Biochemist: The target is a zinc ribbon domain-containing protein from Pseudomonadota.

Target sequence: MMERCPVCRARFKQDPVCSRCGADLSSLLAIETEAAALERQAVVLLGVGQWIEARQAADRALALQHSPLALAVREFARRELLDRETGLIERLLQ

Starting binder sequence: DLEDFVEDLAKEVEDIIFDVIEEVEKKSGKKGKKSASALAAAFKRVISPFRKYLEEIMEELSQ

Modelled complex:
């Protein structure tokens, strides 16, 4: 999350225009807002066992900004998908 | 400290989950309580393996 204006380093007040230097931050704020929404979406999808959808949401969040949470969600979902595929293959080979 | 990092991530996930459950309960009225309960049950099945996964990563990184 952006804590400081990238132009002047003033504390960021979640305003699309920096109150100190007047920089238009609306696009950066929109990206942060979208990334946060995708991150929450990924967590919810993970929690209900929708591994594919959780990974997709986490990937989209990571494309917008780095997030240790989104990365952890993505990798956990990938591991669960691999486990499911391995179990299917074992059943088919019986 | 890596243990604090894992706890912070797990807490963040739990906070998101509780926020979502609360939103579902509010929006749907009587149906919301049933949906929120079902969602909580689903999350319980996932949160423990997720914490274990984070702990495994932490151990690998500390070596």
């Amino acid at each position: 999350m952006m804590e400081r204006c990238p132009v002047c380093r003033a504390r960021f007040k979640q305003d699309p225009v920096c109150s100190r230097c007047g920089a238009d931050l609306s696009s950066l704020l929109a990206i942060e807002t979208e990334a946060a929404a995708l991150e929450r979406q990924a967590v919810v999808l993970l929690g209900v066992g929708q591994w594919i959808e959780a990974r997709q949401a986490a990937d989209r969040a990571l494309a917008l900004q780095h997030s240790p949470l989104a990365l952890a969600v993505r990798e956990f979902a990938r591991r669960e998908l691999l486990d499911r595929e391995t179990g299917l293959i074992e059943r088919l080979l019986q | 400290d890596l243990e604090d990092f894992v706890e912070d991530l797990a807490k963040e996930v739990e906070d998101i989950i509780f926020d979502v459950i609360e939103e579902v309960e509010k929006k749907s009225g009587k149906k919301g309580k049933k949906s929120a309960s079902a969602l909580a049950a689903a999350f319980k099945r996932v949160i423990s393996p997720f914490r274990k996964y984070l702990e495994e990563i932490m151990e690998e990184l500390s070596q």

Every structure and every effect on binding here is a computed prediction, not a measurement.

Does the binder gain or lose affinity with I16E and A42L?

Structural biologist: It is predicted to lose affinity. Ile16, on the binder's first helix, rests against target Arg40 and Val43, while Ala42, on the second helix, only grazes target Gly47. The variant has no reliable placement. Putting a charge beside the target's valine may be costly, but I can't separate the two substitutions.

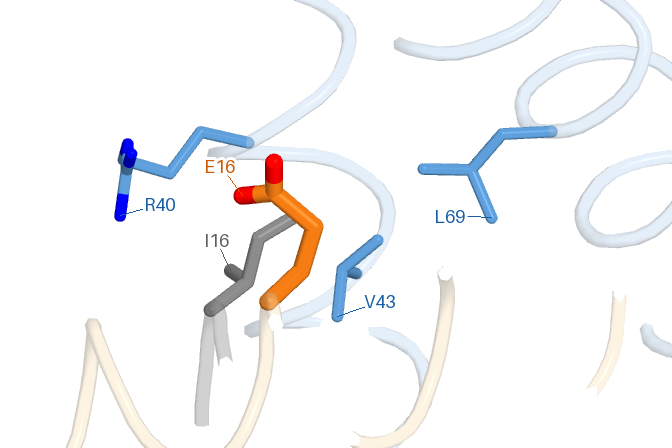
Binder substitution I16E near target Arg40, Val43 and Leu69, with the old side chain gray, the new one orange and target residues blue. Dashes in these pictures mark polar contacts in a single prediction; some don't hold up in repeat predictions, and the text doesn't count them.

Biochemist: Where does F50V with E56Y stand relative to the starting design?

Structural biologist: Far behind in predicted binding, with no dependable pose. On the second helix, binder Phe50 lies against target Leu46, Ala72, Val73 and Phe76, and binder Glu56 forms a salt bridge with target Arg79. Valine probably covers too little of that hydrophobic patch, and tyrosine lacks the charge for the bridge.

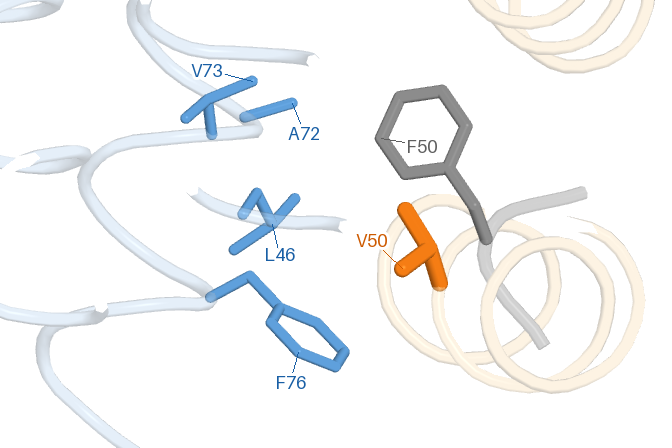
Binder substitution F50V among target Leu46, Ala72, Val73 and Phe76.

Biochemist: Should I worry that I16P with V20I might wreck binding?

Structural biologist: Yes, binding is predicted to worsen sharply. Binder Ile16 and Val20 sit a turn apart, the former meeting target Arg40 and Val43, the latter target Val44. The new contacts are uncertain. Proline interrupts a helix's backbone hydrogen bonds, so it is my suspect, though the bulkier isoleucine could contribute.

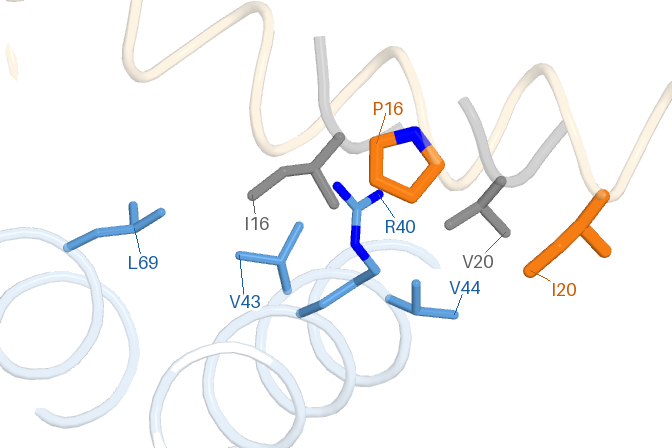
Binder substitutions I16P and V20I with target Arg40, Val43, Val44 and Leu69.

Biochemist: Does E12I with L39W favor binding or disfavor it?

Structural biologist: It strongly disfavors predicted binding. Binder Glu12 touches target Leu69 and sits near the like charge of target Glu39, while binder Leu39 just brushes target Val48. Removing that repulsion sounds helpful, yet the variant finds no convincing pose. Tryptophan may be too bulky, but the contacts don't settle the cause.

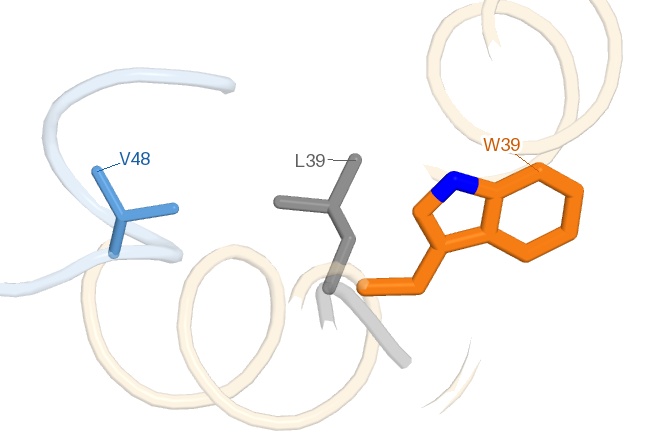
Binder substitution L39W beside target Val48, with the variant laid onto the earlier design's pose.

Biochemist: Tell me whether P49R alone gains or loses affinity.

Structural biologist: Neither; predicted affinity is about the same, so the starting sequence remains the working design. On the binder's second helix, Arg49 keeps proline's contact with target Phe76 and adds a salt bridge to target Glu80. Binder Ile17 also settles against target Val43, and binder Val46 against target Trp51, without evident benefit.

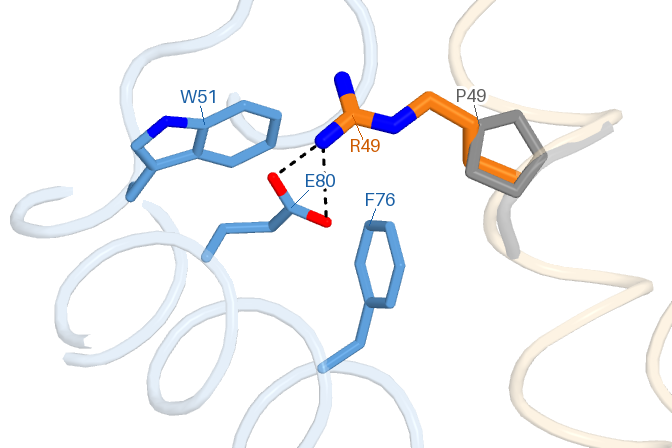
Binder substitution P49R with target Trp51, Phe76 and Glu80.

Biochemist: Where does V13T with F50Y stand against the working design?

Structural biologist: Far behind, the prediction says, and its placement is unreliable. Binder Val13 contacts target Val43, and binder Phe50 occupies the patch around target Ala72 and Phe76. Each substitution brings a hydroxyl to a nonpolar surface, where it may shed water without finding a hydrogen-bond partner. Either could be responsible.

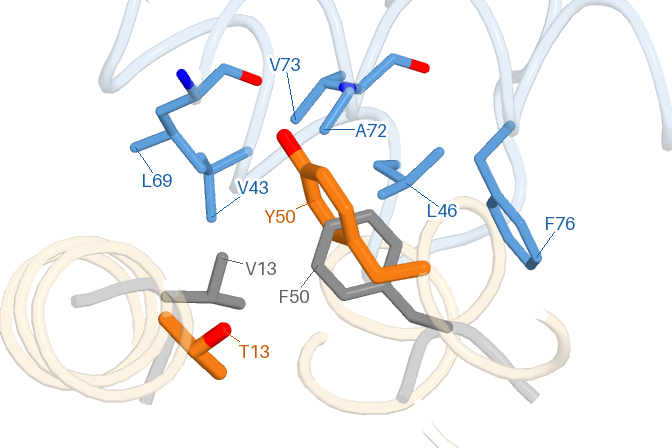
Binder substitutions F50Y and V13T laid onto the earlier design's pose, with target Val43, Leu46, Ala72 and Phe76.

Biochemist: I'm worried I17F might damage binding. Should I be?

Structural biologist: No, it is predicted to enhance binding greatly, and this becomes the working design. Ile17, on the binder's first helix, hardly reaches target Val43, whereas Phe17 lies against both target Val43 and Gly47. Glycine has no side chain, so it plausibly leaves a shallow spot that a flat ring can cover.

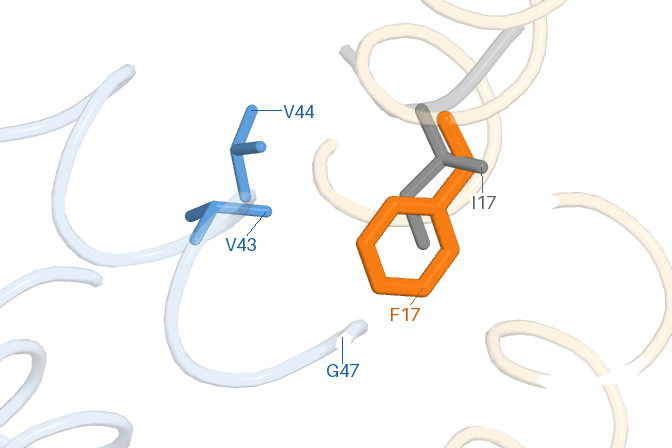
Binder substitution I17F with target Val43, Val44 and Gly47.

Biochemist: Is binding favored or disfavored by F50V with Y53K?

Structural biologist: Heavily disfavored in the prediction, with no trustworthy pose. Binder Phe50 faces the target's hydrophobic patch, and binder Tyr53 leans on target Glu75, Phe76 and Arg79. Losing both rings probably strips away much of the second helix's packing. Both designs containing F50V fare badly, though neither isolates it.

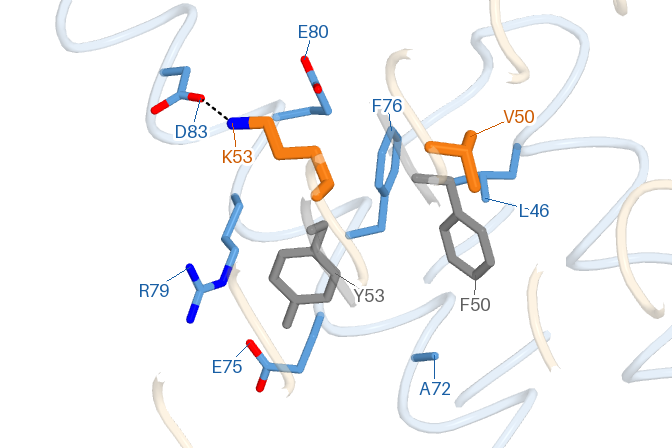
Binder substitutions Y53K and F50V with target Leu46, Ala72, Glu75, Phe76 and Arg79.

Biochemist: How does L9I compare with the working design?

Structural biologist: Level in predicted binding, so Leu9 stays. At this position on the binder's first helix, either side chain touches target Pro68 and Leu69. The two are equal in size and similarly hydrophobic, and the site seems indifferent to where they branch.

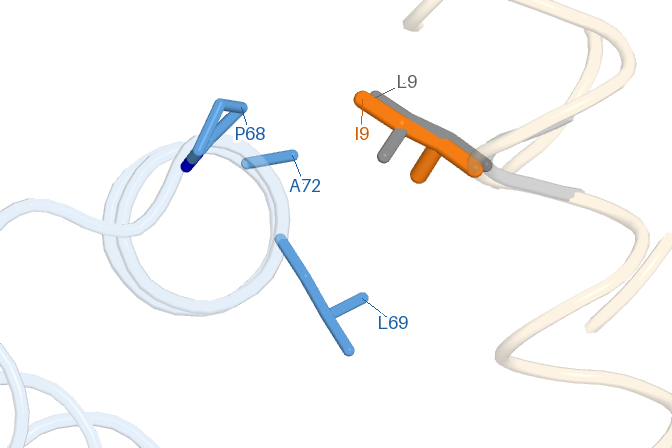
Binder substitution L9I with target Pro68, Leu69 and Ala72.

Biochemist: Does the design with F17Y and F43Y gain or lose affinity?

Structural biologist: It loses predicted affinity. Binder Tyr17 keeps the ring's contacts with target Val43 and Gly47 and adds hydrogen bonding to their backbone. On the second helix, binder Tyr43 meets target Gly47 as Phe43 does. Perhaps burying the hydroxyls costs more than the hydrogen bonding repays.

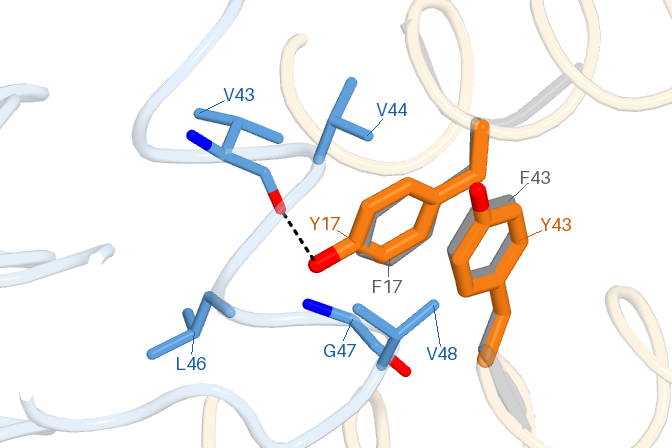
Binder substitutions F17Y and F43Y with target Val43, Val44, Gly47 and Val48.

Biochemist: Should I be concerned that P49R with Y53F might spoil binding?

Structural biologist: No, binding is expected to improve, and both enter the working design. Binder Arg49 retains proline's contact with target Phe76 and pairs with target Glu80. Binder Phe53 keeps tyrosine's contacts with target Glu75, Phe76 and Arg79. P49R alone is neutral in the starting design, so the gain may involve losing the hydroxyl, combining the substitutions, or having binder Phe17 present.

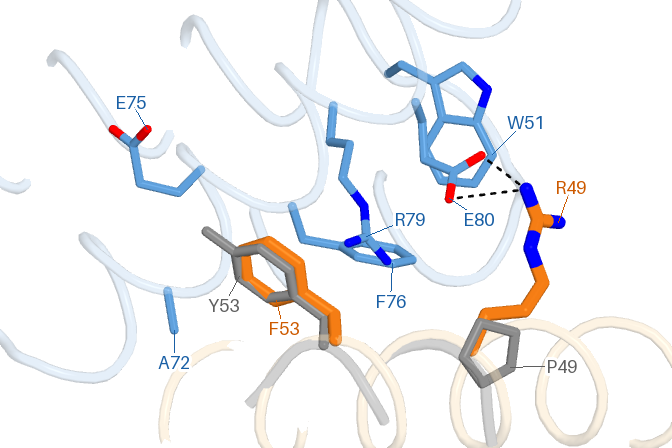
Binder substitutions Y53F and P49R with target Glu75, Phe76, Arg79 and Glu80.

Biochemist: Does F43A favor binding or disfavor it?

Structural biologist: It disfavors modelled binding by a wide margin. Binder Phe43 covers target Gly47, which alanine scarcely reaches. New contacts from binder Phe17 to target Val44 and binder Phe50 to target Val73 don't compensate. As a lone substitution, this suggests the ring matters more than its modest footprint implies.

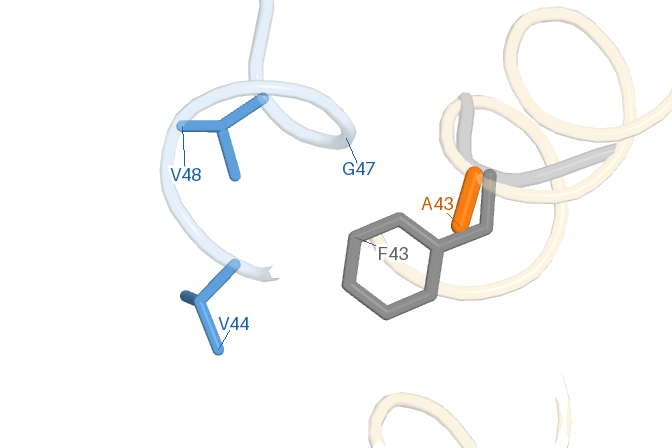
Binder substitution F43A with target Val44, Gly47 and Val48.

Biochemist: Where does S37A together with F43A stand?

Structural biologist: Far behind the working design in predicted binding. Binder position 37 has no consistent target contact as serine or alanine, and binder Ala43 again only skims target Gly47. Binder Phe17 picks up target Val44, and binder Glu23 bridges to target Arg40, but the missing ring seems enough to explain the loss.

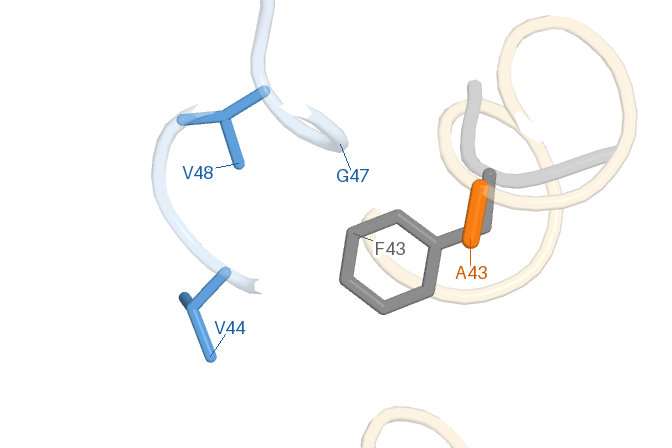
Binder substitution F43A beside target Val44, Gly47 and Val48.

Biochemist: Is there reason to fear that E12Q with V46A hurts binding?

Structural biologist: No, it seems to leave predicted binding alone, and neither is kept. Binder Gln12 still touches target Leu69, without glutamate's like charge near target Glu39. Shrinking binder Val46 loses target Leu46 but keeps target Gly47, and binder Glu23 pairs with target Arg40. The effects may be small, or may cancel.

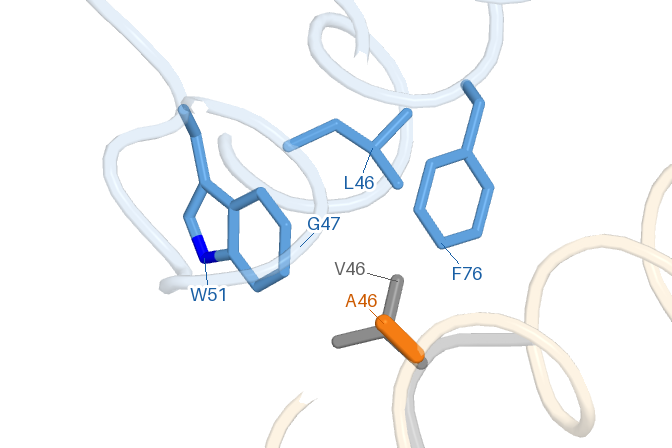
Binder substitution V46A with target Leu46, Gly47, Trp51 and Phe76.

Biochemist: Do E23D and L39F favor binding or disfavor it?

Structural biologist: Neither, by the prediction, so the working design stands. Binder Glu23 has no stable target contact in that design, and Asp23 only brushes target Arg40. Binder Phe39 rests on target Val48, which leucine merely grazes, and binder Val20 gains contact with target Val44. The contacts don't explain why this brings no advantage.

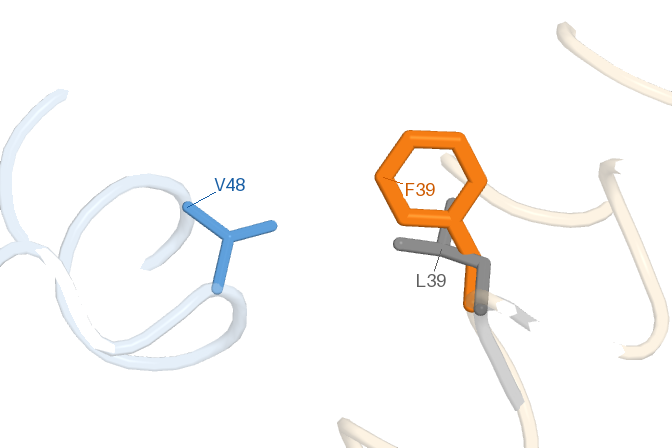
Binder substitution L39F beside target Val48.

Biochemist: Tell me whether I16M with F43Y gains or loses affinity.

Structural biologist: It is computed to lose affinity. Binder Met16 keeps isoleucine's contact with target Val43 but trades target Arg40 for Leu69. Binder Tyr43 stays on target Gly47. Methionine's flexibility may carry a cost, as may the hydroxyl: both designs with F43Y fall behind, although each has another substitution.

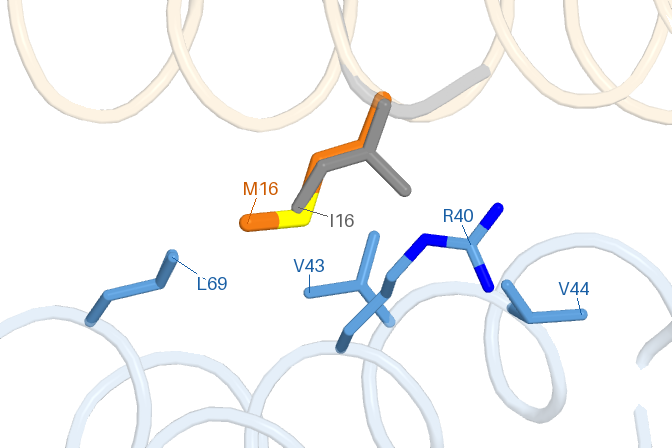
Binder substitution I16M with target Arg40, Val43, Val44 and Leu69.

Biochemist: Where does A42K with F43H stand relative to the working design?

Structural biologist: Ahead in predicted binding, and both are carried forward. Where binder Ala42 only grazes target Gly47, Lys42 lies along target Val48 and hydrogen-bonds to its backbone. Binder His43 keeps a flat ring on target Gly47, though binder Val46 loses its contact there. Lysine's reach may supply the gain while histidine stands in for phenylalanine, but neither appears alone.

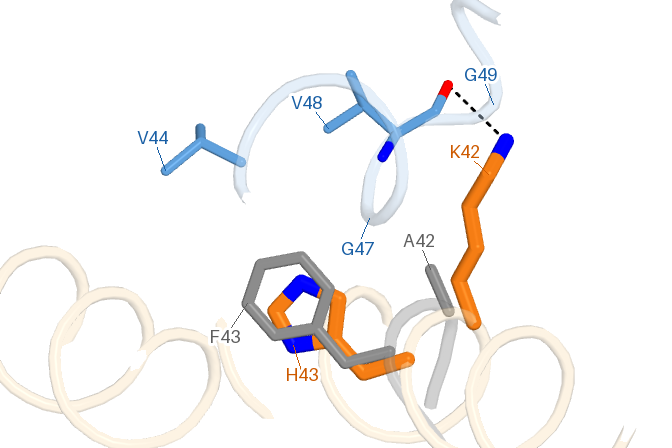
Binder substitutions F43H and A42K with target Val44, Gly47, Val48 and Gly49.

Biochemist: Should I worry about S35K with M58A?

Structural biologist: No, predicted binding is about the same, and the working design stays. Neither position on the binder's second helix makes lasting contact with the target before or after, which probably explains the indifference.

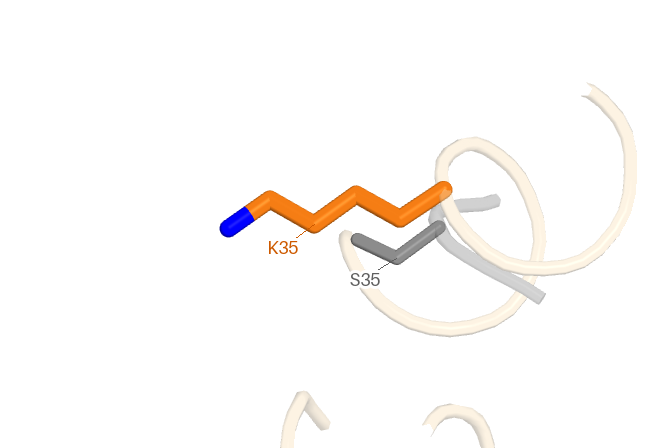
Binder substitution S35K, with no target residue close enough to be drawn.

Biochemist: Which design is best overall?

Structural biologist: The one carrying I17F, A42K, F43H, P49R and Y53F. It is predicted to bind far better than the start, with a confidently modelled interface.

Its sequence: DLEDFVEDLAKEVEDIFFDVIEEVEKKSGKKGKKSASALAAKHKRVISRFRKFLEEIMEELSQ

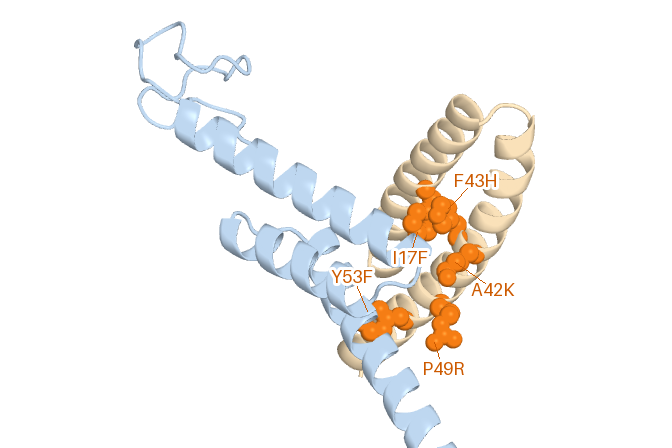
The whole final complex, with the target pale blue, the binder pale orange and side chains that differ from the start as orange spheres.

Biochemist: What does this target want from a binder?

Structural biologist: The predictions favor flat rings around target Gly47: phenylalanine at binder position 17, the clearest single gain, and phenylalanine or histidine at 43, the latter alongside binder Lys42 reaching target Val48. They also favor binder Phe50 and Phe53 around target Phe76. Along the first helix, the binder's nonpolar Phe5, Leu9, Val13, Ile16 and Val20 cover target Pro68, Leu69, Val43 and Val44.

Complementary charges border that surface in the best design: binder Arg49 with target Glu80 and Asp83, binder Glu56 with target Arg79, and binder Asp19 with target Arg40. An added salt bridge or hydrogen bond doesn't guarantee better predicted binding, though.

The predictions argue most directly against alanine at binder position 43. With less certainty, because those substitutions come in pairs, they also discourage shrinking the rings at binder positions 50 and 53, putting proline or glutamate at 16 or tryptophan at 39, and adding hydroxyls at 13, 17, 43 or 50.